Designing a nanobody against a CYTH domain-containing protein

A glutamate sits on a strand of our target, a CYTH domain-containing protein, with more glutamates and several tyrosines for company. What should a nanobody offer such a surface?

Target sequence: MTNTEIEKKFLVTSTEFLKQPHTQKKLLQGYLCSEPSRTVRIRTDGMSGYITIKGETHGITRKEYEYTIPLKDAEELIQMCNEKIVKTRHYIPMGKHTYEVDVFEDKNKGLIVAEIELESETENFIKPQWLGKEVSQDSRYYNSQLTKKPYCEWTEN

Starting nanobody: QVQLQESGGGLVQAGGSLRLSCAASGRTRSNLAMGWFRQAPGKEREFVTAINRDGGSTNYADSVKGRFTISRDNAKNTAYLQMNSLKPEDTAVYYCAGRRRSWSDLELAPRYWGQGTQVTVSS

The predicted pose of the binder on its target:
């Protein structure tokens, strides 16, 4: 048995998810280490700070460790990061799952990405009309990689 | 598949105390982030508290701060909710919830749910 977190990641093709009643949080984050095999992320929602360590992605699975840290420490650690990510996370319930739909700002403005936690790679889930192409395997959409090459710098695809 | 089972609910007089347990079973070898929600009659389910995998971080709804304490025993894959200074407005079905990923999202995006246990606080 494994200690593996499983998620899928999708592009979002419209803002129709906003019409459903839901909760949202504004997130500020940066990376102390952004290597694909081991990332160290500092994040705050303005009320709490978090440190998150993620391992290498294998398919749609990735080991993750996350701890609360003092808000002041999170703010200071984020200032040590070269690049920062600012986004609003929308929590959109869909059946027994909840989509986490991130609307990015600043250098990543225009990017909207939905994530969903699954128990297995084959678990069924509701796919709403605003859900677009799956990008789980495309490392360009990882937040750690967006700090290195922001969406605004992508060539037209 | 992860299963969560609550226990310890019951009837208690206002000002009293009660301790709930939530045992996790199934594929739980890595500890889940765990927490408690409650639903009073005619109301929406609301967040009560959460604890991270190792027990080092906790979060509480304002309405229970100072009265409720979440803890865990990872050897038993069990989370506990100690409820002190109970009030009639604490009457609800209490649900255990869990999540493997980002425990910071447990409040808004729980993945696993227990069946619930009734807590009734009489005046």
């Amino acid at each position: 048995m494994t200690n593996t977190e499983i998620e899928k990641k999708f592009l979002v093709t419209s803002t129709e998810f906003l019409k459903q009643p839901h909760t949202q949080k504004k997130l500020l984050q940066g990376y102390l280490c952004s290597e694909p095999s081991r990332t160290v992320r500092i994040r705050t929602d303005g009320m709490s700070g978090y440190i998150t360590i993620k391992g290498e992605t294998h398919g749609i699975t990735r080991k993750e460790y996350e701890y609360t840290i003092p808000l002041k420490d999170a703010e200071e650690l984020i200032q040590m990061c070269n690049e920062k990510i600012v986004k609003t996370r929308h929590y959109i319930p869909m059946g027994k799952h909840t989509y986490e739909v991130d609307v990015f700002e600043d250098k990543n403005k225009g990017l909207i990405v939905a994530e969903i936690e699954l128990e297995s790679e084959t678990e069924n889930f509701i796919k709403p009309q605003w859900l677009g192409k799956e990008v789980s395997q495309d490392s360009r959409y990882y937040n750690s990689q967006l700090t290195k090459k922001p969406y605004c710098e992508w060539t037209e695809n | 598949q992860v299963q969560l089972q609550e226990s310890g609910g019951g009837l208690v007089q206002a000002g009293g105390s009660l301790r709930l347990s939530c045992a996790a079973s199934g594929r739980t070898r890595s500890n889940l982030a765990m927490g408690w929600f409650r639903q009073a009659p005619g109301k929406e389910r609301e967040f009560v508290t959460a604890i991270n995998r190792d027990g080092g971080s906790t979060n509480y709804a304002d309405s229970v701060k100072g009265r409720f304490t979440i803890s865990r025993d990872n050897a038993k894959n069990t989370a506990y909710l100690q409820m002190n200074s109970l009030k009639p407005e604490d009457t609800a079905v209490y649900y255990c919830a869990g999540r493997r990923r980002s425990w910071s999202d447990l409040e808004l995006a729980p993945r696993y749910w227990g069946q619930g246990t009734q807590v009734t606080v009489s005046s």

Numbering runs sequentially along each chain, not by an antibody scheme, which makes that glutamate E117. The nanobody initially meets the site mainly through its CDR3 loop, with help from CDR2. All structures and outcomes here are computed predictions, plausible but untested by experiment. Each round mutates the binder and compares it with the baseline, the best design so far.

What happens if CDR2 takes on greasier side chains, with D54L/S57Y?

Prediction: The pair falls far behind. In the baseline, binder D54 rests against target Y67, and binder S57 hydrogen-bonds to the backbone of target T68. The mutant cannot be placed reliably, so its contacts offer no explanation.

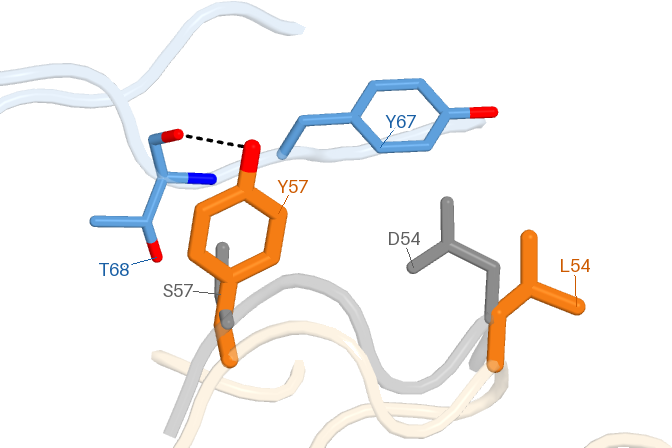
D54L/S57Y beside target Y67 and T68, with old side chains gray, new ones orange and target residues blue. Dashes in these pictures mark polar contacts in a single prediction; only those that persist from model to model count as bonds in the text.

How does R27L/S102V fare?

Prediction: It draws level, and the baseline stays. In CDR1, L27 settles against target M1, which the arginine only grazed. In CDR3, V102 trades a backbone hydrogen bond to target E64 for packing against E66. Binder R29 also gains contacts with target T2 and I6, yet no net benefit follows.

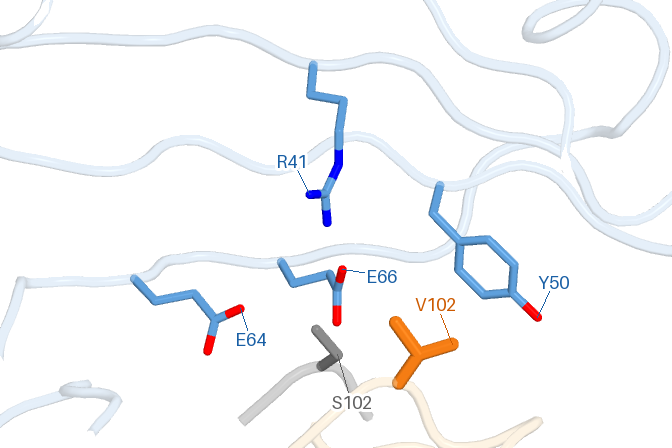
S102V with target R41, Y50, E64 and E66.

Does giving a CDR2 glycine a side chain, G56S, matter?

Prediction: The result is about even, so glycine stays. It has no steady partner, whereas serine brushes target Y67, and binder R53 now leans on target N3. These additions appear too minor to count.

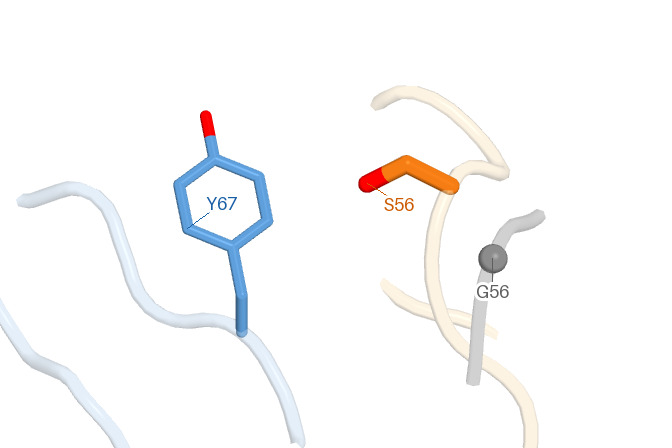
G56S next to target Y67.

What if two CDR2 side chains each grow by a carbon, with N52Q/D54E?

Prediction: Neither ahead nor behind, the pair is set aside. Position 52 still skims target E66 and Y67, while E54 leaves Y67 for faint contact with target E64 and Y65. Binder W103 gains a hydrogen bond to the target backbone as binder S57 loses its own, perhaps an even trade.

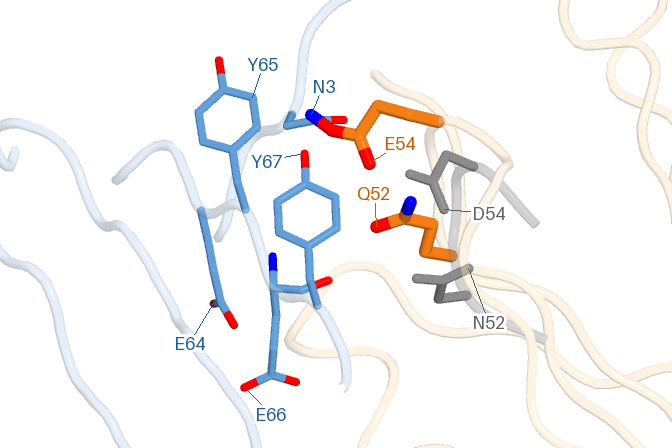
N52Q/D54E with target E64, Y65, E66 and Y67.

Where does R29G/A109P lead?

Prediction: It comes out behind. CDR1 loses a light touch on target T2. In CDR3, A109 lies against target Y91 and T98, but proline keeps only T98. The binder shifts, its R100 gaining a salt bridge to target E119 while its R99 loses one to E100. Both mutations alter backbone flexibility, so either could be responsible.

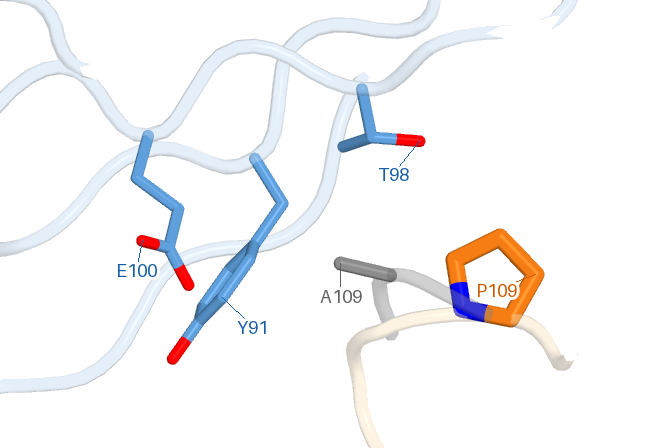
A109P with target Y91, T98 and E100.

What comes of exchanging one positive residue for another in CDR3, with R99K?

Prediction: It is a tie, and arginine remains. Lysine preserves the salt bridge to target E100 and also reaches E117, suggesting that charge matters more here than exact shape.

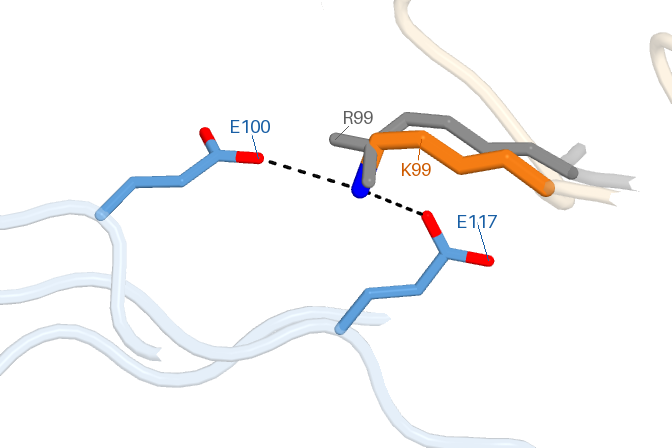
R99K with target E100 and E117.

How about leucines in CDR2 and CDR3, S57L/R111L?

Prediction: This design trails by a wide margin. Baseline R111 lies against target H97 and E117 and forms salt bridges with E119 and E123. Leucine can supply neither that charge nor the hydroxyl that binder S57 offers target T68. No dependable complex emerges, and either loss may contribute.

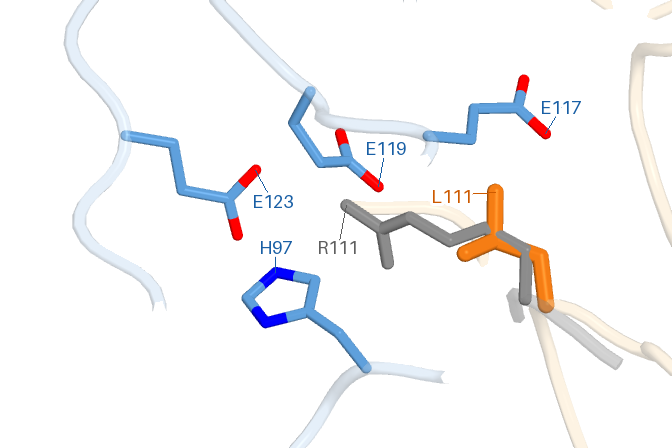
R111L among target H97, E117, E119 and E123.

What does D54S do in CDR2?

Prediction: It comes out ahead and becomes the baseline. Serine only brushes target Y67, where aspartate packed, but binder W103 gains a hydrogen bond to the backbone of target E66 and contact with T68. A small, neutral, polar residue plausibly suits this acidic neighborhood. Losing the charge is no guarantee, though, since D54L also removed it, alongside S57Y.

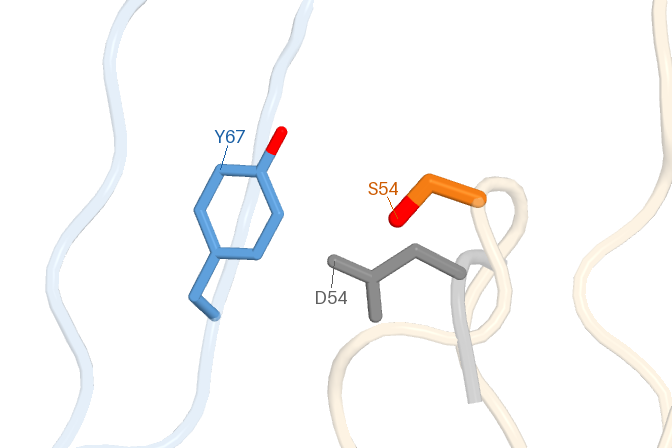
D54S beside target Y67.

Suppose CDR3 loses one side chain and enlarges another, with R100G/L108Y?

Prediction: The pair moves ahead, and both are carried forward. Binder R100 held target E117 through a backbone hydrogen bond, while glycine only skirts E5 and E117. Y108 covers the same target patch as leucine: T23, K25 and Y91. A broader ring or a more pliable loop might help, but the contacts do not settle which.

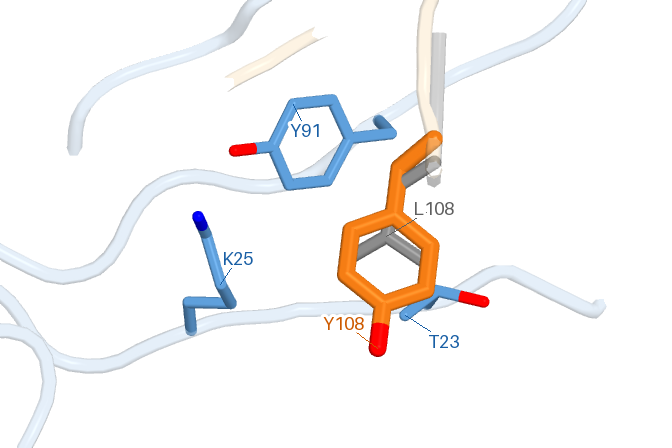
L108Y with target T23, K25 and Y91.

And R27V/G100D?

Prediction: The mutant lands behind. V27 makes faint contact with target M1, where arginine had no steady partner. D100 makes a backbone hydrogen bond to target E117 but also brings its negative charge close to that glutamate. Repulsion is the likely cost, although it is not tested alone.

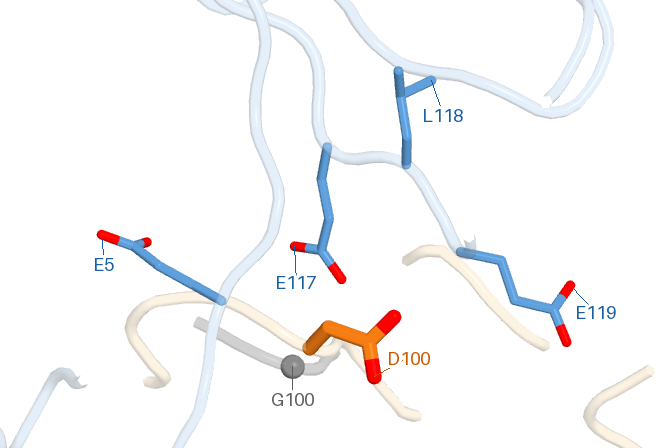
G100D with target E5, E117, L118 and E119.

What follows from D105G/R111H in CDR3?

Prediction: The design drops far behind. Glycine gives up D105's salt bridge to target R89 and its hydrogen bond and packing with Y91. Histidine hardly reaches target E117, whereas arginine engaged H97, the E117 backbone and E123. Two apparent anchors vanish together, so their shares are unknown.

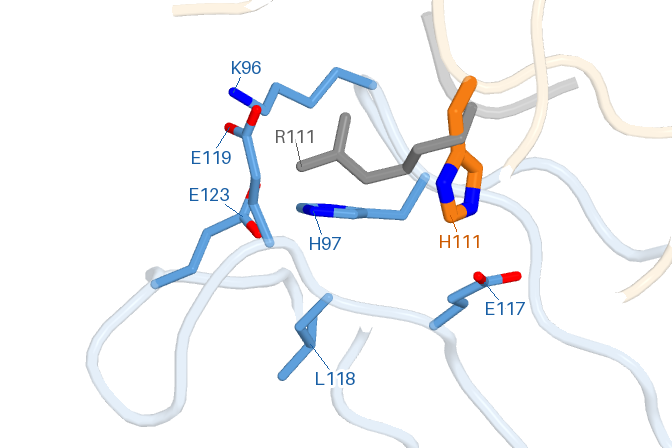
R111H with target H97, E117, E119 and E123.

How does G56S play out on the present baseline?

Prediction: Again it finishes level and is not kept. Serine now sits against target Y67, where glycine makes no lasting contact. An added contact need not improve a design.

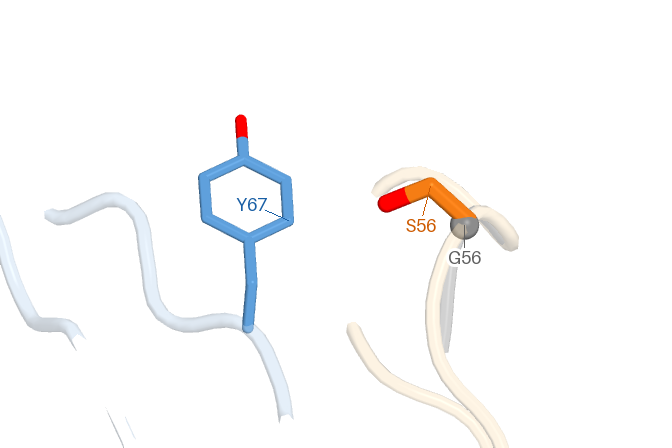
G56S near target Y67.

What about trimming two CDR3 side chains, with S102A/R111G?

Prediction: That puts the design a long way behind. Position 102 touches the target only lightly before and after, while G111 loses all of arginine's contacts with target H97, E117 and E123. The missing arginine is therefore the likelier cause.

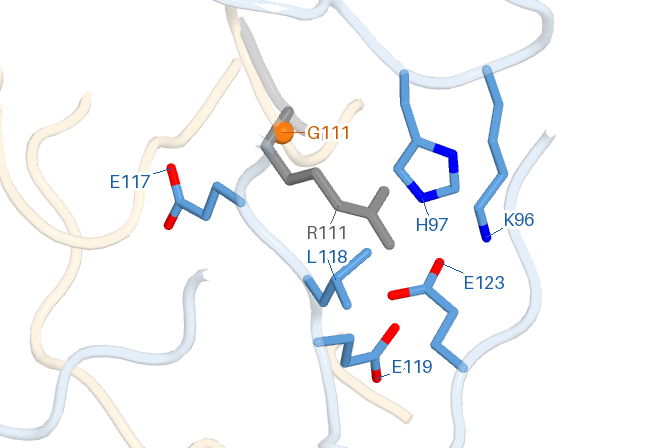
R111G with target H97, E117, E119 and E123.

What if arginine moves along CDR3, with S104R/R111G?

Prediction: This too ends far behind. Baseline S104 nestles against target Y50 and hydrogen-bonds with K25 and E66. Arginine may crowd that spot, but the mutant has no trustworthy placement, and losing binder R111 might be enough by itself.

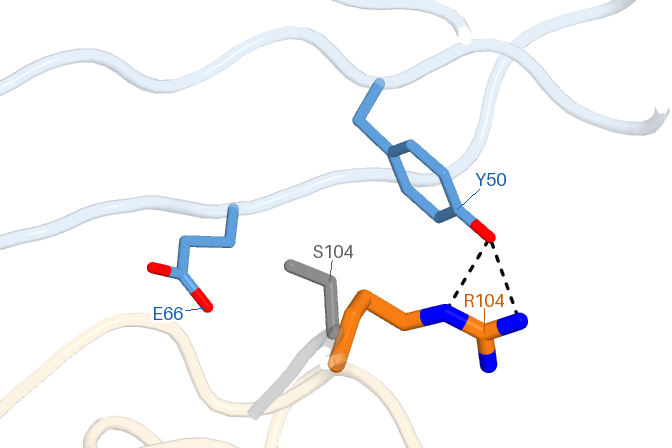
S104R beside target Y50 and E66.

Where does S30R/W103F leave us?

Prediction: It pulls ahead, making a new baseline. In CDR1, position 30 exchanges a hydrogen bond to target T4 for packing on I6 and a salt bridge with E117. Neighboring binder R29 and N31 gain backbone hydrogen bonds with target T2. In CDR3, phenylalanine gives up tryptophan's hydrogen bonds to target E66 but still lies against Y50 and E66, and adds Y67. Charge pairing, ring fit or both may explain the gain.

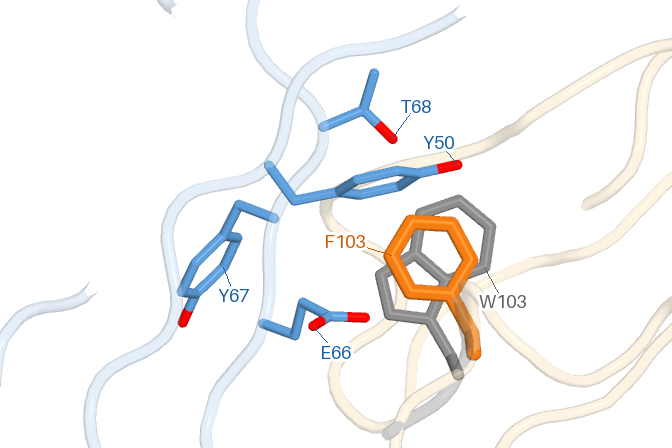
W103F with target Y50, E66, Y67 and T68.

What is the effect of S104H/Y108F in CDR3?

Prediction: It falls behind the baseline. F108 retains tyrosine's packing partners. H104 reaches target R43 and still bonds to E66, but loses serine's backbone hydrogen bonds to K25 and E66. Binder R29 also loses a bond to target T2, and binder R30 lets go of I6 and E117, so the bulkier histidine may disturb the wider fit.

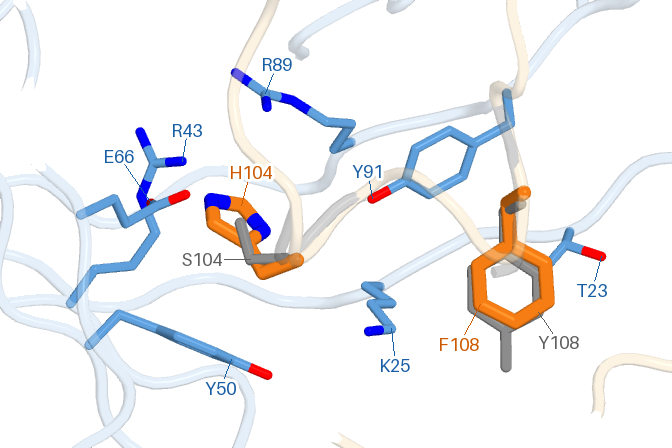
S104H/Y108F with target K25, R43, Y50, E66 and Y91.

The best design overall carries S30R/D54S/R100G/W103F/L108Y. It comes out far ahead of the start in the prediction, with a confidently modelled interface.

Final sequence: QVQLQESGGGLVQAGGSLRLSCAASGRTRRNLAMGWFRQAPGKEREFVTAINRSGGSTNYADSVKGRFTISRDNAKNTAYLQMNSLKPEDTAVYYCAGRGRSFSDLEYAPRYWGQGTQVTVSS

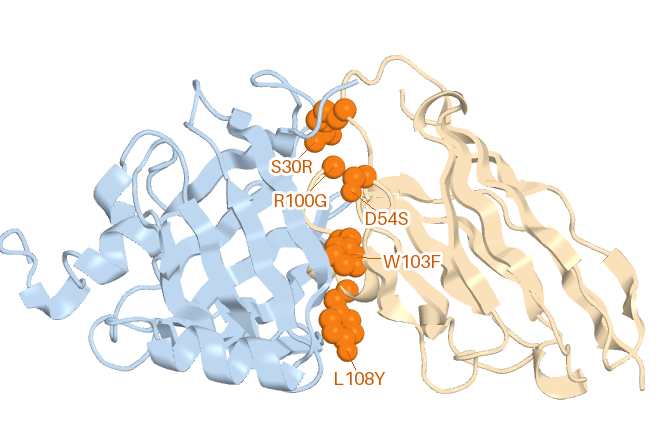
The final complex, with the target pale blue, the binder pale orange and side chains changed from the start as orange spheres.

So what does this target want? The predictions favor positive side chains facing its glutamates: binder R30 at target E117, arginine or lysine at binder 99 facing E100, and binder R101 among E5, E7, E100 and E115. Binder R111, beside target H97 and E123, looks especially valuable. Every design without it falls far behind, although each carries another mutation too. The useful negative charge appears to be binder D105, which meets target K25 and R89.

The predictions also favor a design with rings against the target's tyrosines, binder F103 on Y50 and Y67 and binder Y108 on Y91, though neither is tested alone. Around them, the binder does well with small residues: serines at 54, 57 and 104, glycine at 100 and alanine at 109. On the evidence of paired mutations, the changes to avoid are an acid beside target E117, bulk at binder 57 or 104, proline at 109, and loss of the charges at 105 and 111.